The starting design is a 94-residue minibinder that lays three strands and a helix against a fungal HIT domain-containing protein.

Target sequence: MAASCIFCKIIKGAIPSHKLYETELTYSFLDISPLSTGHLVIPKAHAQYLHEVPDESLADLLPVAKKIASAIGAKNYNVLQNNGRLAHQAVDHAHFHIIPKPNDAEGLGVGWPMQIRSEDELKAAKDAIIAKINH

Starting binder sequence: ETFDELAKKFVKEMVEKAENYEFLKKKKELFEKIPKGELTLLDSEVREEEGYYSVVVIFYVKKPVGIIPFLFLVKSEEAAELAKERIEELKKLQ

A model of the two together, with the target as the first chain:
């Protein structure tokens, strides 16, 4: 357990939050600062990265995210997990944002620099990934 | 200089130095509107990454209740050291 983790403190009530929903493995609360980007769904298990979260905790997260998104009533929304500081993860506890997109002006703006890769580059990437998955 | 004045100055300085400016611009604008006396510094960390420094400051807000995490990705050691100095000044003021 990470006693210094801000999200662990929120889960156990040491830091106040606006709780939305809770299971044995999952905690959900408002990211409600005027500076916030949405609603949070997080594993109770402390892990910095998605790939370090226990599988049973991961299996519980998306059903909870679905419940929260349904309750919000948004037709369009993003589910976002930022993994690592370069990917803009500010709190070192894996967390999923649910970010409604009610119109073009609100929610996430998306824009990725498009990469064009040759067939050889794609095949090499595929083969390398498949090899690592099968070990 | 009050905690709130330094916190807002610090966030402004760091947004100007950060590589992740796009994610920070609107957050800085909203942060600047938080009334005096609503903020405390809850946590901070300056970490050297490969090719960058990451500066995390997490503020607690009383109204509305919640946290405001900032992450600044800066390339210069000078900016990271400035961040450490500002963080220590903030800790002293609260």
């Amino acid at each position: 357990m990470a006693a210094s983790c801000i999200f662990c403190k929120i889960i156990k009530g040491a830091i106040p939050s606006h709780k939305l929903y809770e299971t044995e493995l999952t905690y959900s609360f408002l990211d409600i600062s005027p500076l916030s980007t949405g609603h949070l769904v997080i594993p109770k298990a402390h892990a910095q990265y998605l790939h370090e979260v226990p599988d049973e905790s991961l299996a519980d997260l998306l059903p909870v995210a679905k419940k929260i998104a349904s309750a919000i009533g948004a037709k369009n929304y993003n589910v976002l997990q930022n993994n690592g500081r370069l990917a803009h993860q500010a709190v070192d506890h894996a967390h999923f944002h649910i970010i409604p997109k009610p119109n073009d002006a609100e929610g996430l703006g998306v824009g990725w620099p498009m990469q064009i890769r040759s067939e050889d580059e794609l095949k090499a990437a595929k083969d390398a990934i498949i090899a690592k998955i099968n070990h | 200089e009050t905690f709130d004045e330094l916190a807002k100055k610090f966030v402004k300085e760091m947004v100007e130095k950060a590589e992740n400016y796009e994610f920070l611009k609107k957050k800085k604008e909203l942060f600047e509107k938080i009334p005096k006396g609503e903020l405390t510094l809850l946590d901070s960390e300056v970490r050297e990454e490969e090719g960058y420094y990451s500066v995390v400051v997490i503020f607690y807000v009383k109204k509305p209740v919640g946290i405001i995490p900032f992450l600044f990705l800066v390339k210069s050691e000078e900016a990271a050291e400035l961040a450490k100095e500002r963080i220590e000044e903030l800790k002293k003021l609260q």

The strands cover the target's I6, F7 and P16 and its loop from R85 to D92, while the helix reaches its P34, L35 and H88. All structures here are computed, so every effect on binding is a prediction rather than a measurement. Mutations are always in the binder, and each round is compared with the baseline, the best design so far.

Round 1 combines F23A and L71V. F23, on the second helix, touches target H88, and L71, on the third strand, lies against target R85, H88 and A90. The predicted affinity of the pair trails that of the baseline. A23 hardly reaches H88, and V71 keeps only A90. Thinner packing on this target loop is a likely cause, though either mutation could be responsible.

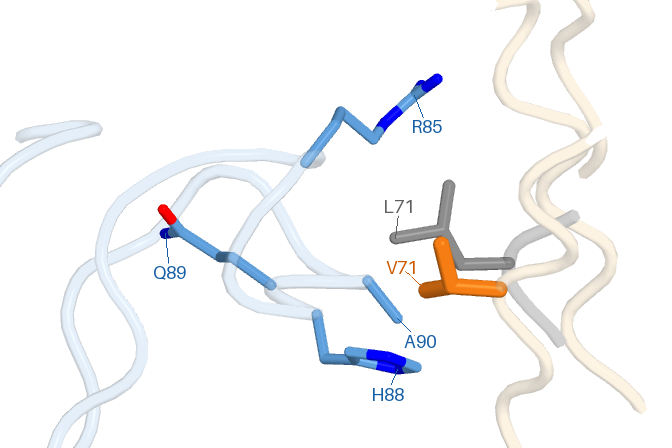
L71V beside target R85, H88, Q89 and A90, with the old side chain gray, the new one orange and target residues blue. Dashes in these pictures mark polar contacts in a single prediction; the text goes by what most predictions agree on, which may be fewer bonds.

Round 2 makes L71V alone, shortening the leucine that spans target R85, H88 and A90. Following this mutation, modeled binding is reduced. Valine holds H88 and A90 but loses R85, which suggests that leucine's extra reach matters.

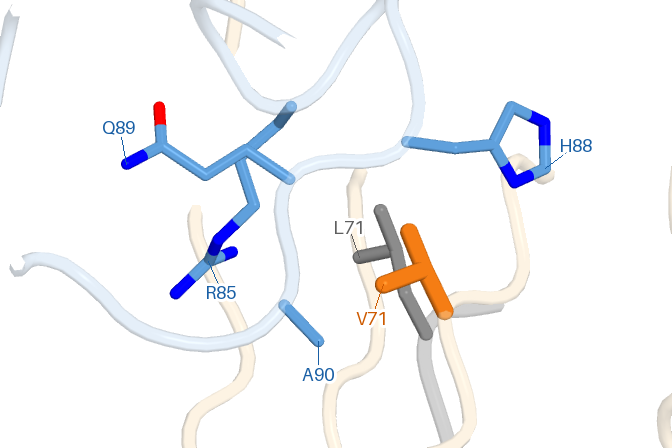
L71V with target R85, H88, Q89 and A90.

Round 3 puts D43E and R47K in the first strand. D43 touches target I6, while R47 forms a salt bridge with target D92 close to the like-charged target R85. Given both mutations, binding is expected to be essentially unaltered. E43 stays on I6, K47 finds no steady partner, and binder S54 loses its hydrogen bond to R85. Relief of charge repulsion may offset the lost bonds.

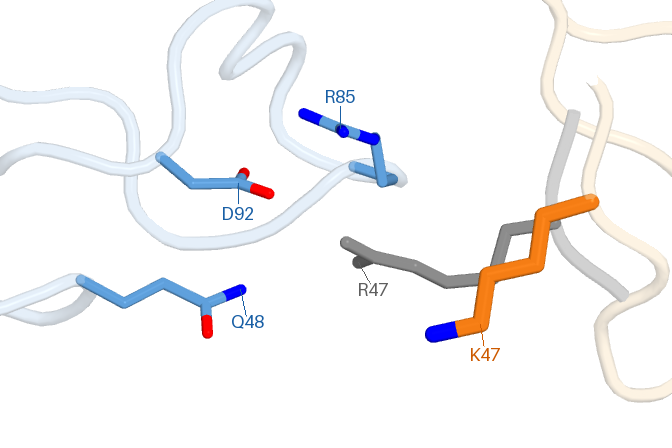
R47K with target Q48, R85 and D92.

Round 4 pairs R47G, removing the arginine that bridges to target D92, with V56I, enlarging a second-strand valine that rests on target R85. With these applied, predicted binding stays flat. I56 still meets R85, while the salt bridge and binder S54's hydrogen bond disappear. Neither bond appears essential.

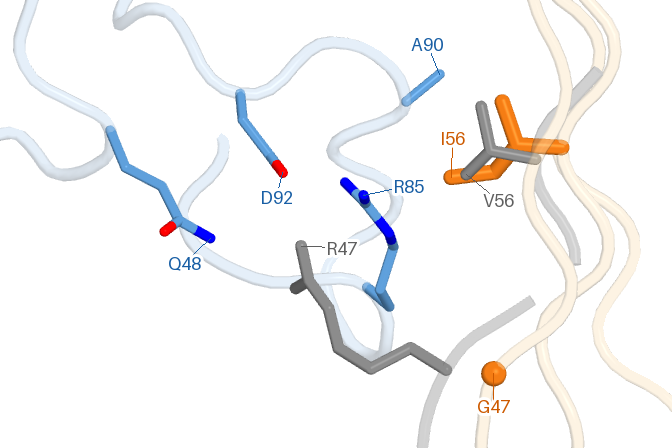
V56I and R47G with target Q48, R85, A90 and D92.

Round 5 introduces V65W at a third-strand position touching target P16. The computed affinity roughly equals the baseline's. Tryptophan spreads across target P16, S17 and H18, while binder F23 leaves target H88. The site seems to have room for bulk without rewarding it.

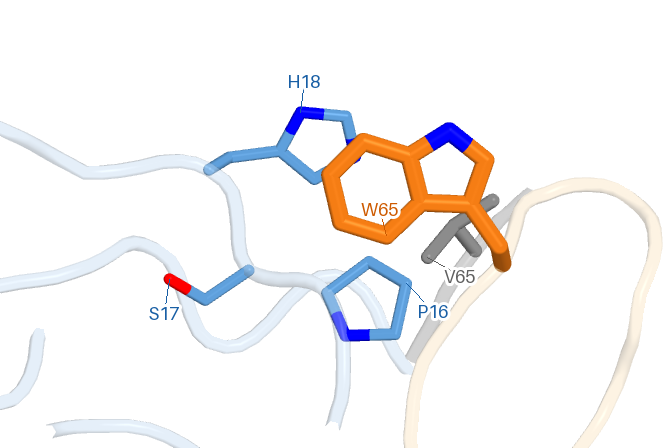
V65W with target P16, S17 and H18.

Round 6 makes R47K alone, replacing the arginine near target R85 and D92. After the swap, modeled binding is about the same. Lysine again makes no lasting contact and binder S54's hydrogen bond is lost, supporting the idea that the bridge to D92 brings little net benefit.

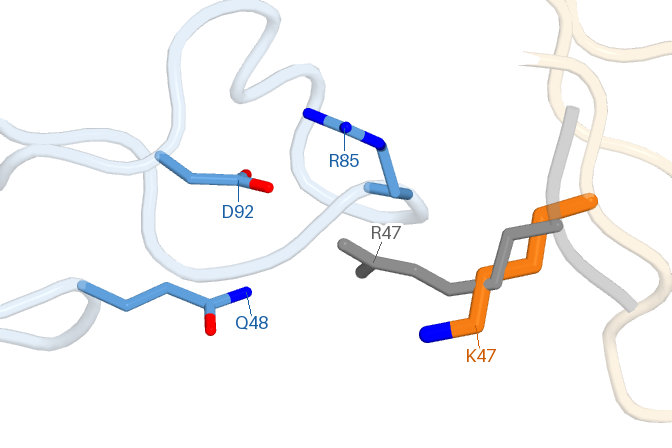
R47K beside target Q48, R85 and D92.

Round 7 combines L30F and E45D. L30, on the second helix, contacts target P34 and L35, and E45, on the first strand, forms a salt bridge with target R85 near the acidic target D92. Given the pair, binding is expected to improve, and both mutations enter the baseline. F30 rests on P34 alone, D45 keeps the bridge and remains near D92, and binder I68 gains contact with target I32. An aromatic ring may suit the proline's flat face, or the shorter acid may hold its bridge with less flexibility, but the two effects cannot be separated.

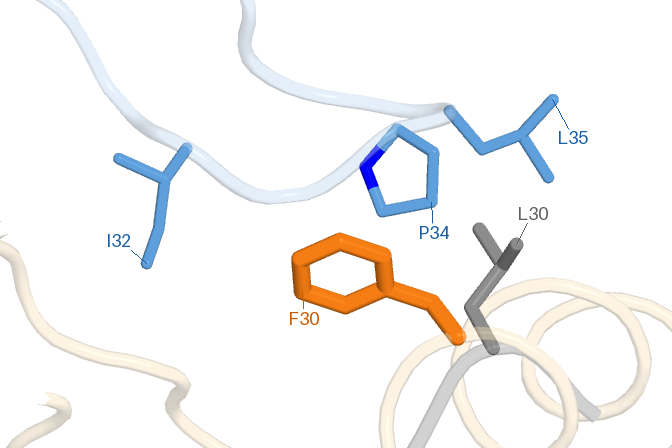
L30F with target I32, P34 and L35.

Round 8 makes P64L in a binder loop, where the proline touches target I32. With this applied, predicted binding goes up, and P64L is carried forward. Leucine keeps I32 and makes a backbone hydrogen bond to target H18, while binder V65 gives up its own bond to H18 and gains contact with target S17. Removing proline frees a backbone amide and loosens the loop, which may let it settle more closely on the target.

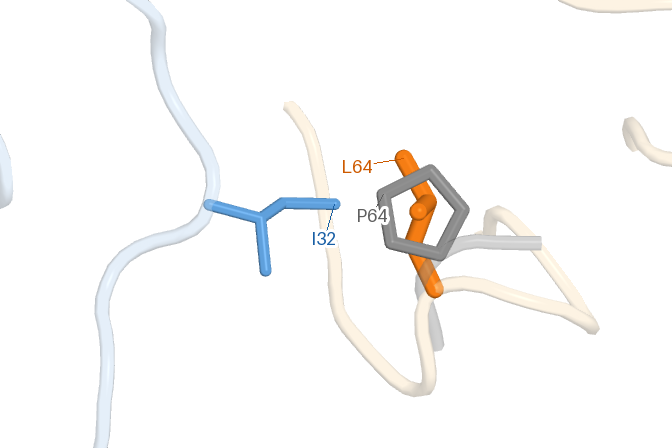
P64L with target I32.

Round 9 tries V65I, where the valine now lies along target P16, S17 and H18. The predicted affinity about matches the baseline's. Isoleucine touches the same residues, so the added carbon apparently finds nothing new.

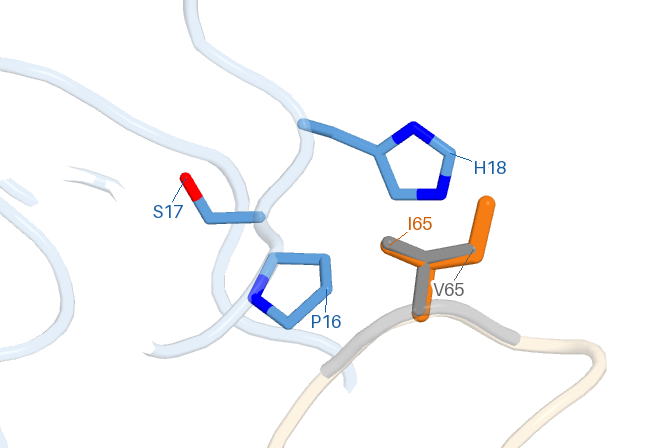
V65I with target P16, S17 and H18.

Round 10 places G66Y and L71M in the third strand. G66 only grazes target I32, and L71 sits on target R85, H88 and A90. Following these mutations, modeled binding is sharply reduced. Methionine keeps the leucine's partners. Y66 presses on target D31 and I32, while binder V61 and L64 lose I32 and binder Y60 loses its packing on target P16. The new ring may wedge these neighbors away, although a cost from methionine cannot be excluded.

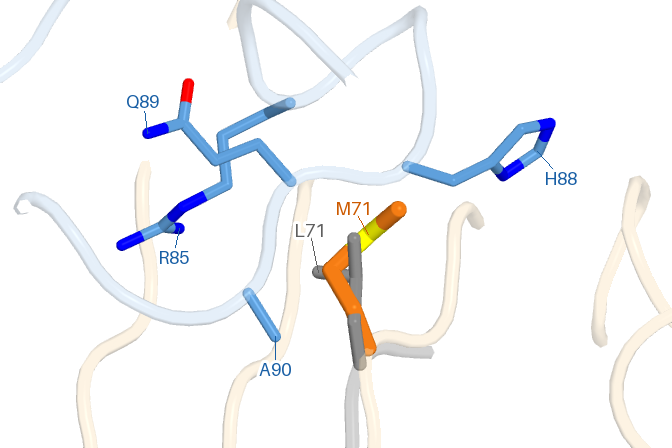
L71M with target R85, H88, Q89 and A90.

Round 11 makes F23I, at a phenylalanine that in this baseline just brushes target L35. Given this mutation, binding is expected to be largely unchanged. Isoleucine contacts target H88, but that contact seems to count for little.

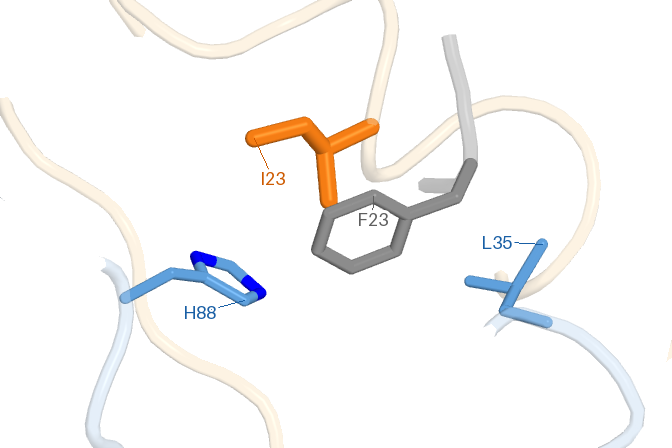
F23I with target L35 and H88.

Round 12 applies I58V to a second-strand residue in marginal contact with target I6 and V91. With the smaller side chain, computed binding stays level. Valine settles against I6, and the deleted carbon was probably contributing little.

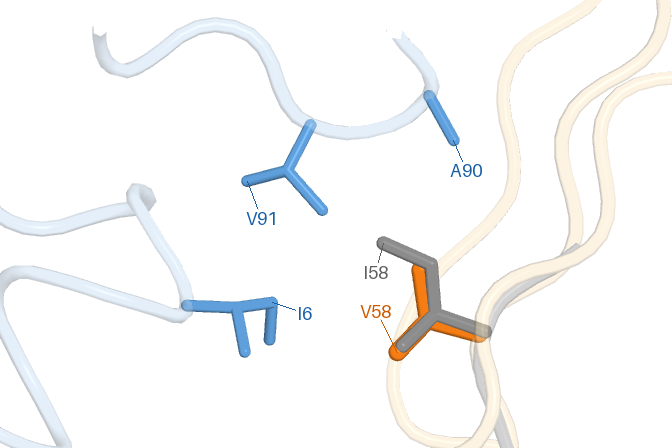
I58V with target I6, A90 and V91.

Round 13 puts G66W at the glycine that skims target I32. The predicted affinity falls far short of the baseline's. Tryptophan lies on I32, and once more binder V61 and L64 lose that residue and binder Y60 loses its packing on target P16. A single mutation thus reproduces the losses of round 10, suggesting that a large ring here displaces more useful contacts than it makes.

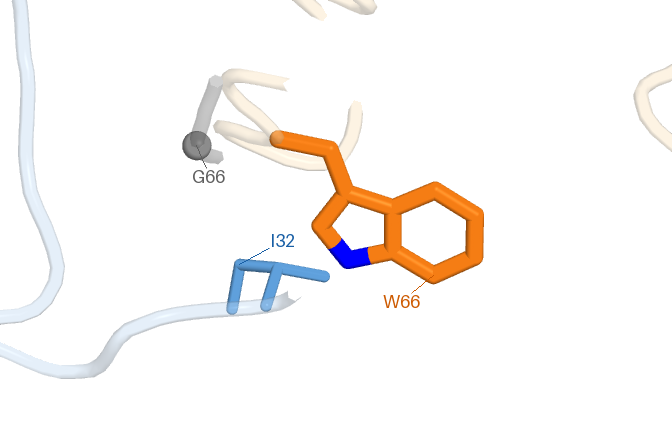
G66W with target I32.

Round 14 combines V56W and L73Y, at residues touching target R85 and L86 respectively. After both mutations, modeled binding is greatly reduced. W56 contacts R85 and hydrogen bonds to the backbone of target A90. Y73 bonds to the backbone of R85 and L86 and reaches target H88, while binder S54 stops packing against R85. These mostly added contacts do not explain the drop, though two large rings may crowd one target loop.

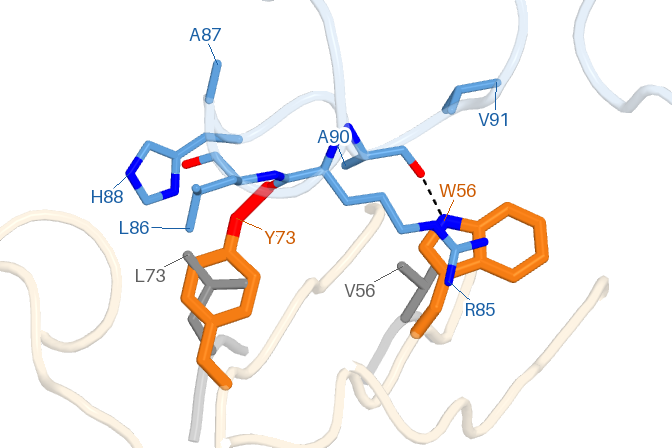
L73Y and V56W with target R85, L86, A87, H88, A90 and V91.

Round 15 pairs Y21H with Y60F. Y21, in a loop, has no steady target partner, while Y60, on the second strand, covers target I15 and P16 and hydrogen bonds to the P16 backbone. Given the pair, expected binding is about unaltered. H21 stays unengaged, and F60 keeps the packing without the bond, so the hydroxyl looks dispensable.

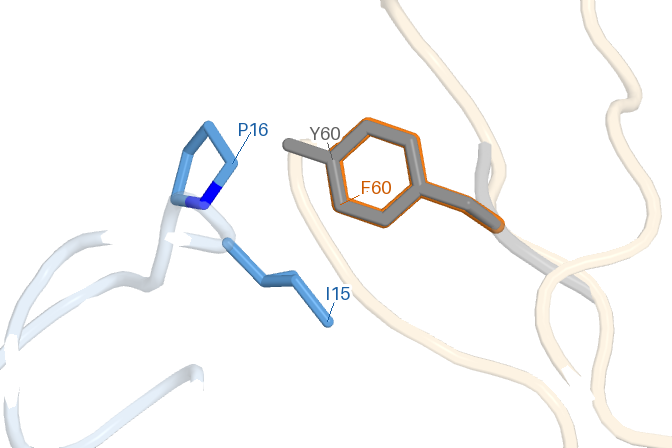
Y60F with target I15 and P16.

Round 16 combines D45Y, at the acid bridging to target R85, with Y60D, at the ring covering target I15 and P16. With these applied, predicted binding goes down. Y45 trades the salt bridge for packing on R85 and hydrogen bonds to target R85 and D92, and D60 makes no stable contact. R85 also loses its hydrogen bond with binder S54 and its packing with binder V56. The missing charge pair, the uncovered nonpolar patch, or both could account for the decline.

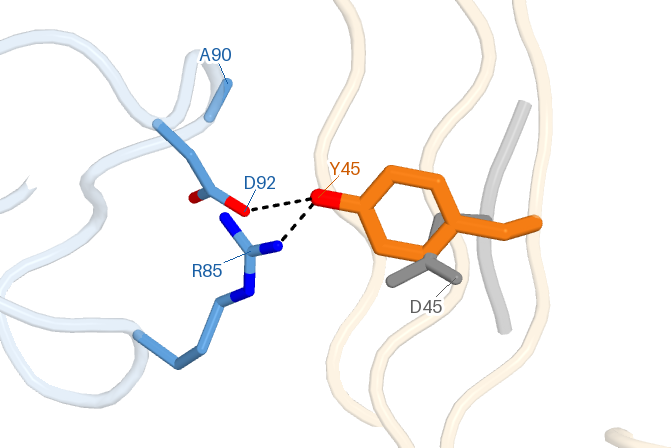
D45Y with target R85, A90 and D92.

Round 17 makes Y52V, where a second-strand tyrosine leans on target L86. The computed affinity is on a par with the baseline's. Valine still touches L86, and binder E49 and E50 join it there, perhaps making up for the ring.

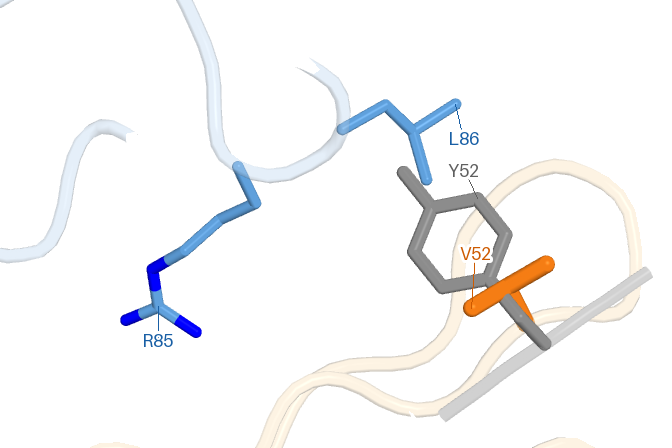
Y52V with target R85 and L86.

Round 18 tries D43Y at the aspartate lying against target I6. Following this mutation, modeled binding is much the same. Tyrosine keeps the contact, as glutamate does in round 3, so this position seems fairly indifferent to size and charge.

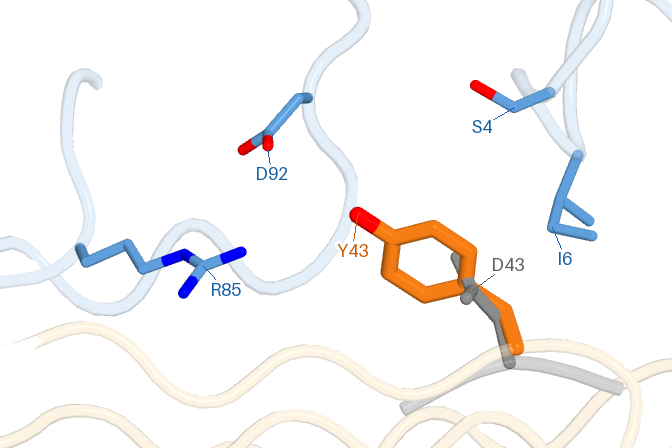
D43Y with target S4, I6, R85 and D92.

The best design overall is the baseline set in round 8, carrying L30F, E45D and P64L. It is predicted to bind far better than the starting design, with a confidently modeled interface.

Final binder sequence: ETFDELAKKFVKEMVEKAENYEFLKKKKEFFEKIPKGELTLLDSDVREEEGYYSVVVIFYVKKLVGIIPFLFLVKSEEAAELAKERIEELKKLQ

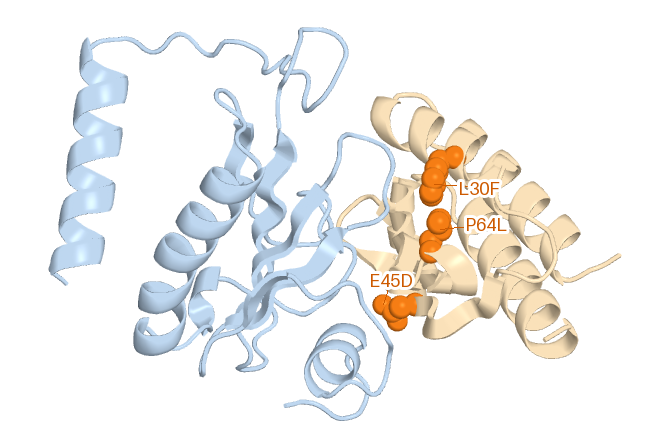
The final complex, with the target pale blue, the binder pale orange and the side chains of L30F, E45D and P64L as orange spheres.

The predictions favor a binder that covers this target's loops with closely fitted nonpolar side chains and offers an acid to target R85. Along that loop, they prefer leucine to valine at binder position 71, probably for its reach across target R85, H88 and A90, with the modest binder V56 and L73 alongside. They favor aspartate at binder 45 together with phenylalanine at 30, over target P34, although that gain belongs only to the pair. Near target I32 and H18, they favor leucine over proline at binder 64 and keeping glycine at 66. An aromatic ring at binder 60 appears to suit target I15 and P16. Binder L42 and I67 cover target I6, but remain untested.

Binder positions 43, 47, 52, 58 and 65 accept the substitutions tried with little predicted effect, as does 23 for isoleucine. The changes to avoid, by these predictions, are a large ring at 66, shortening 71 to valine, bulky aromatics at 56 and 73 together, and giving up the acid at 45 along with the ring at 60.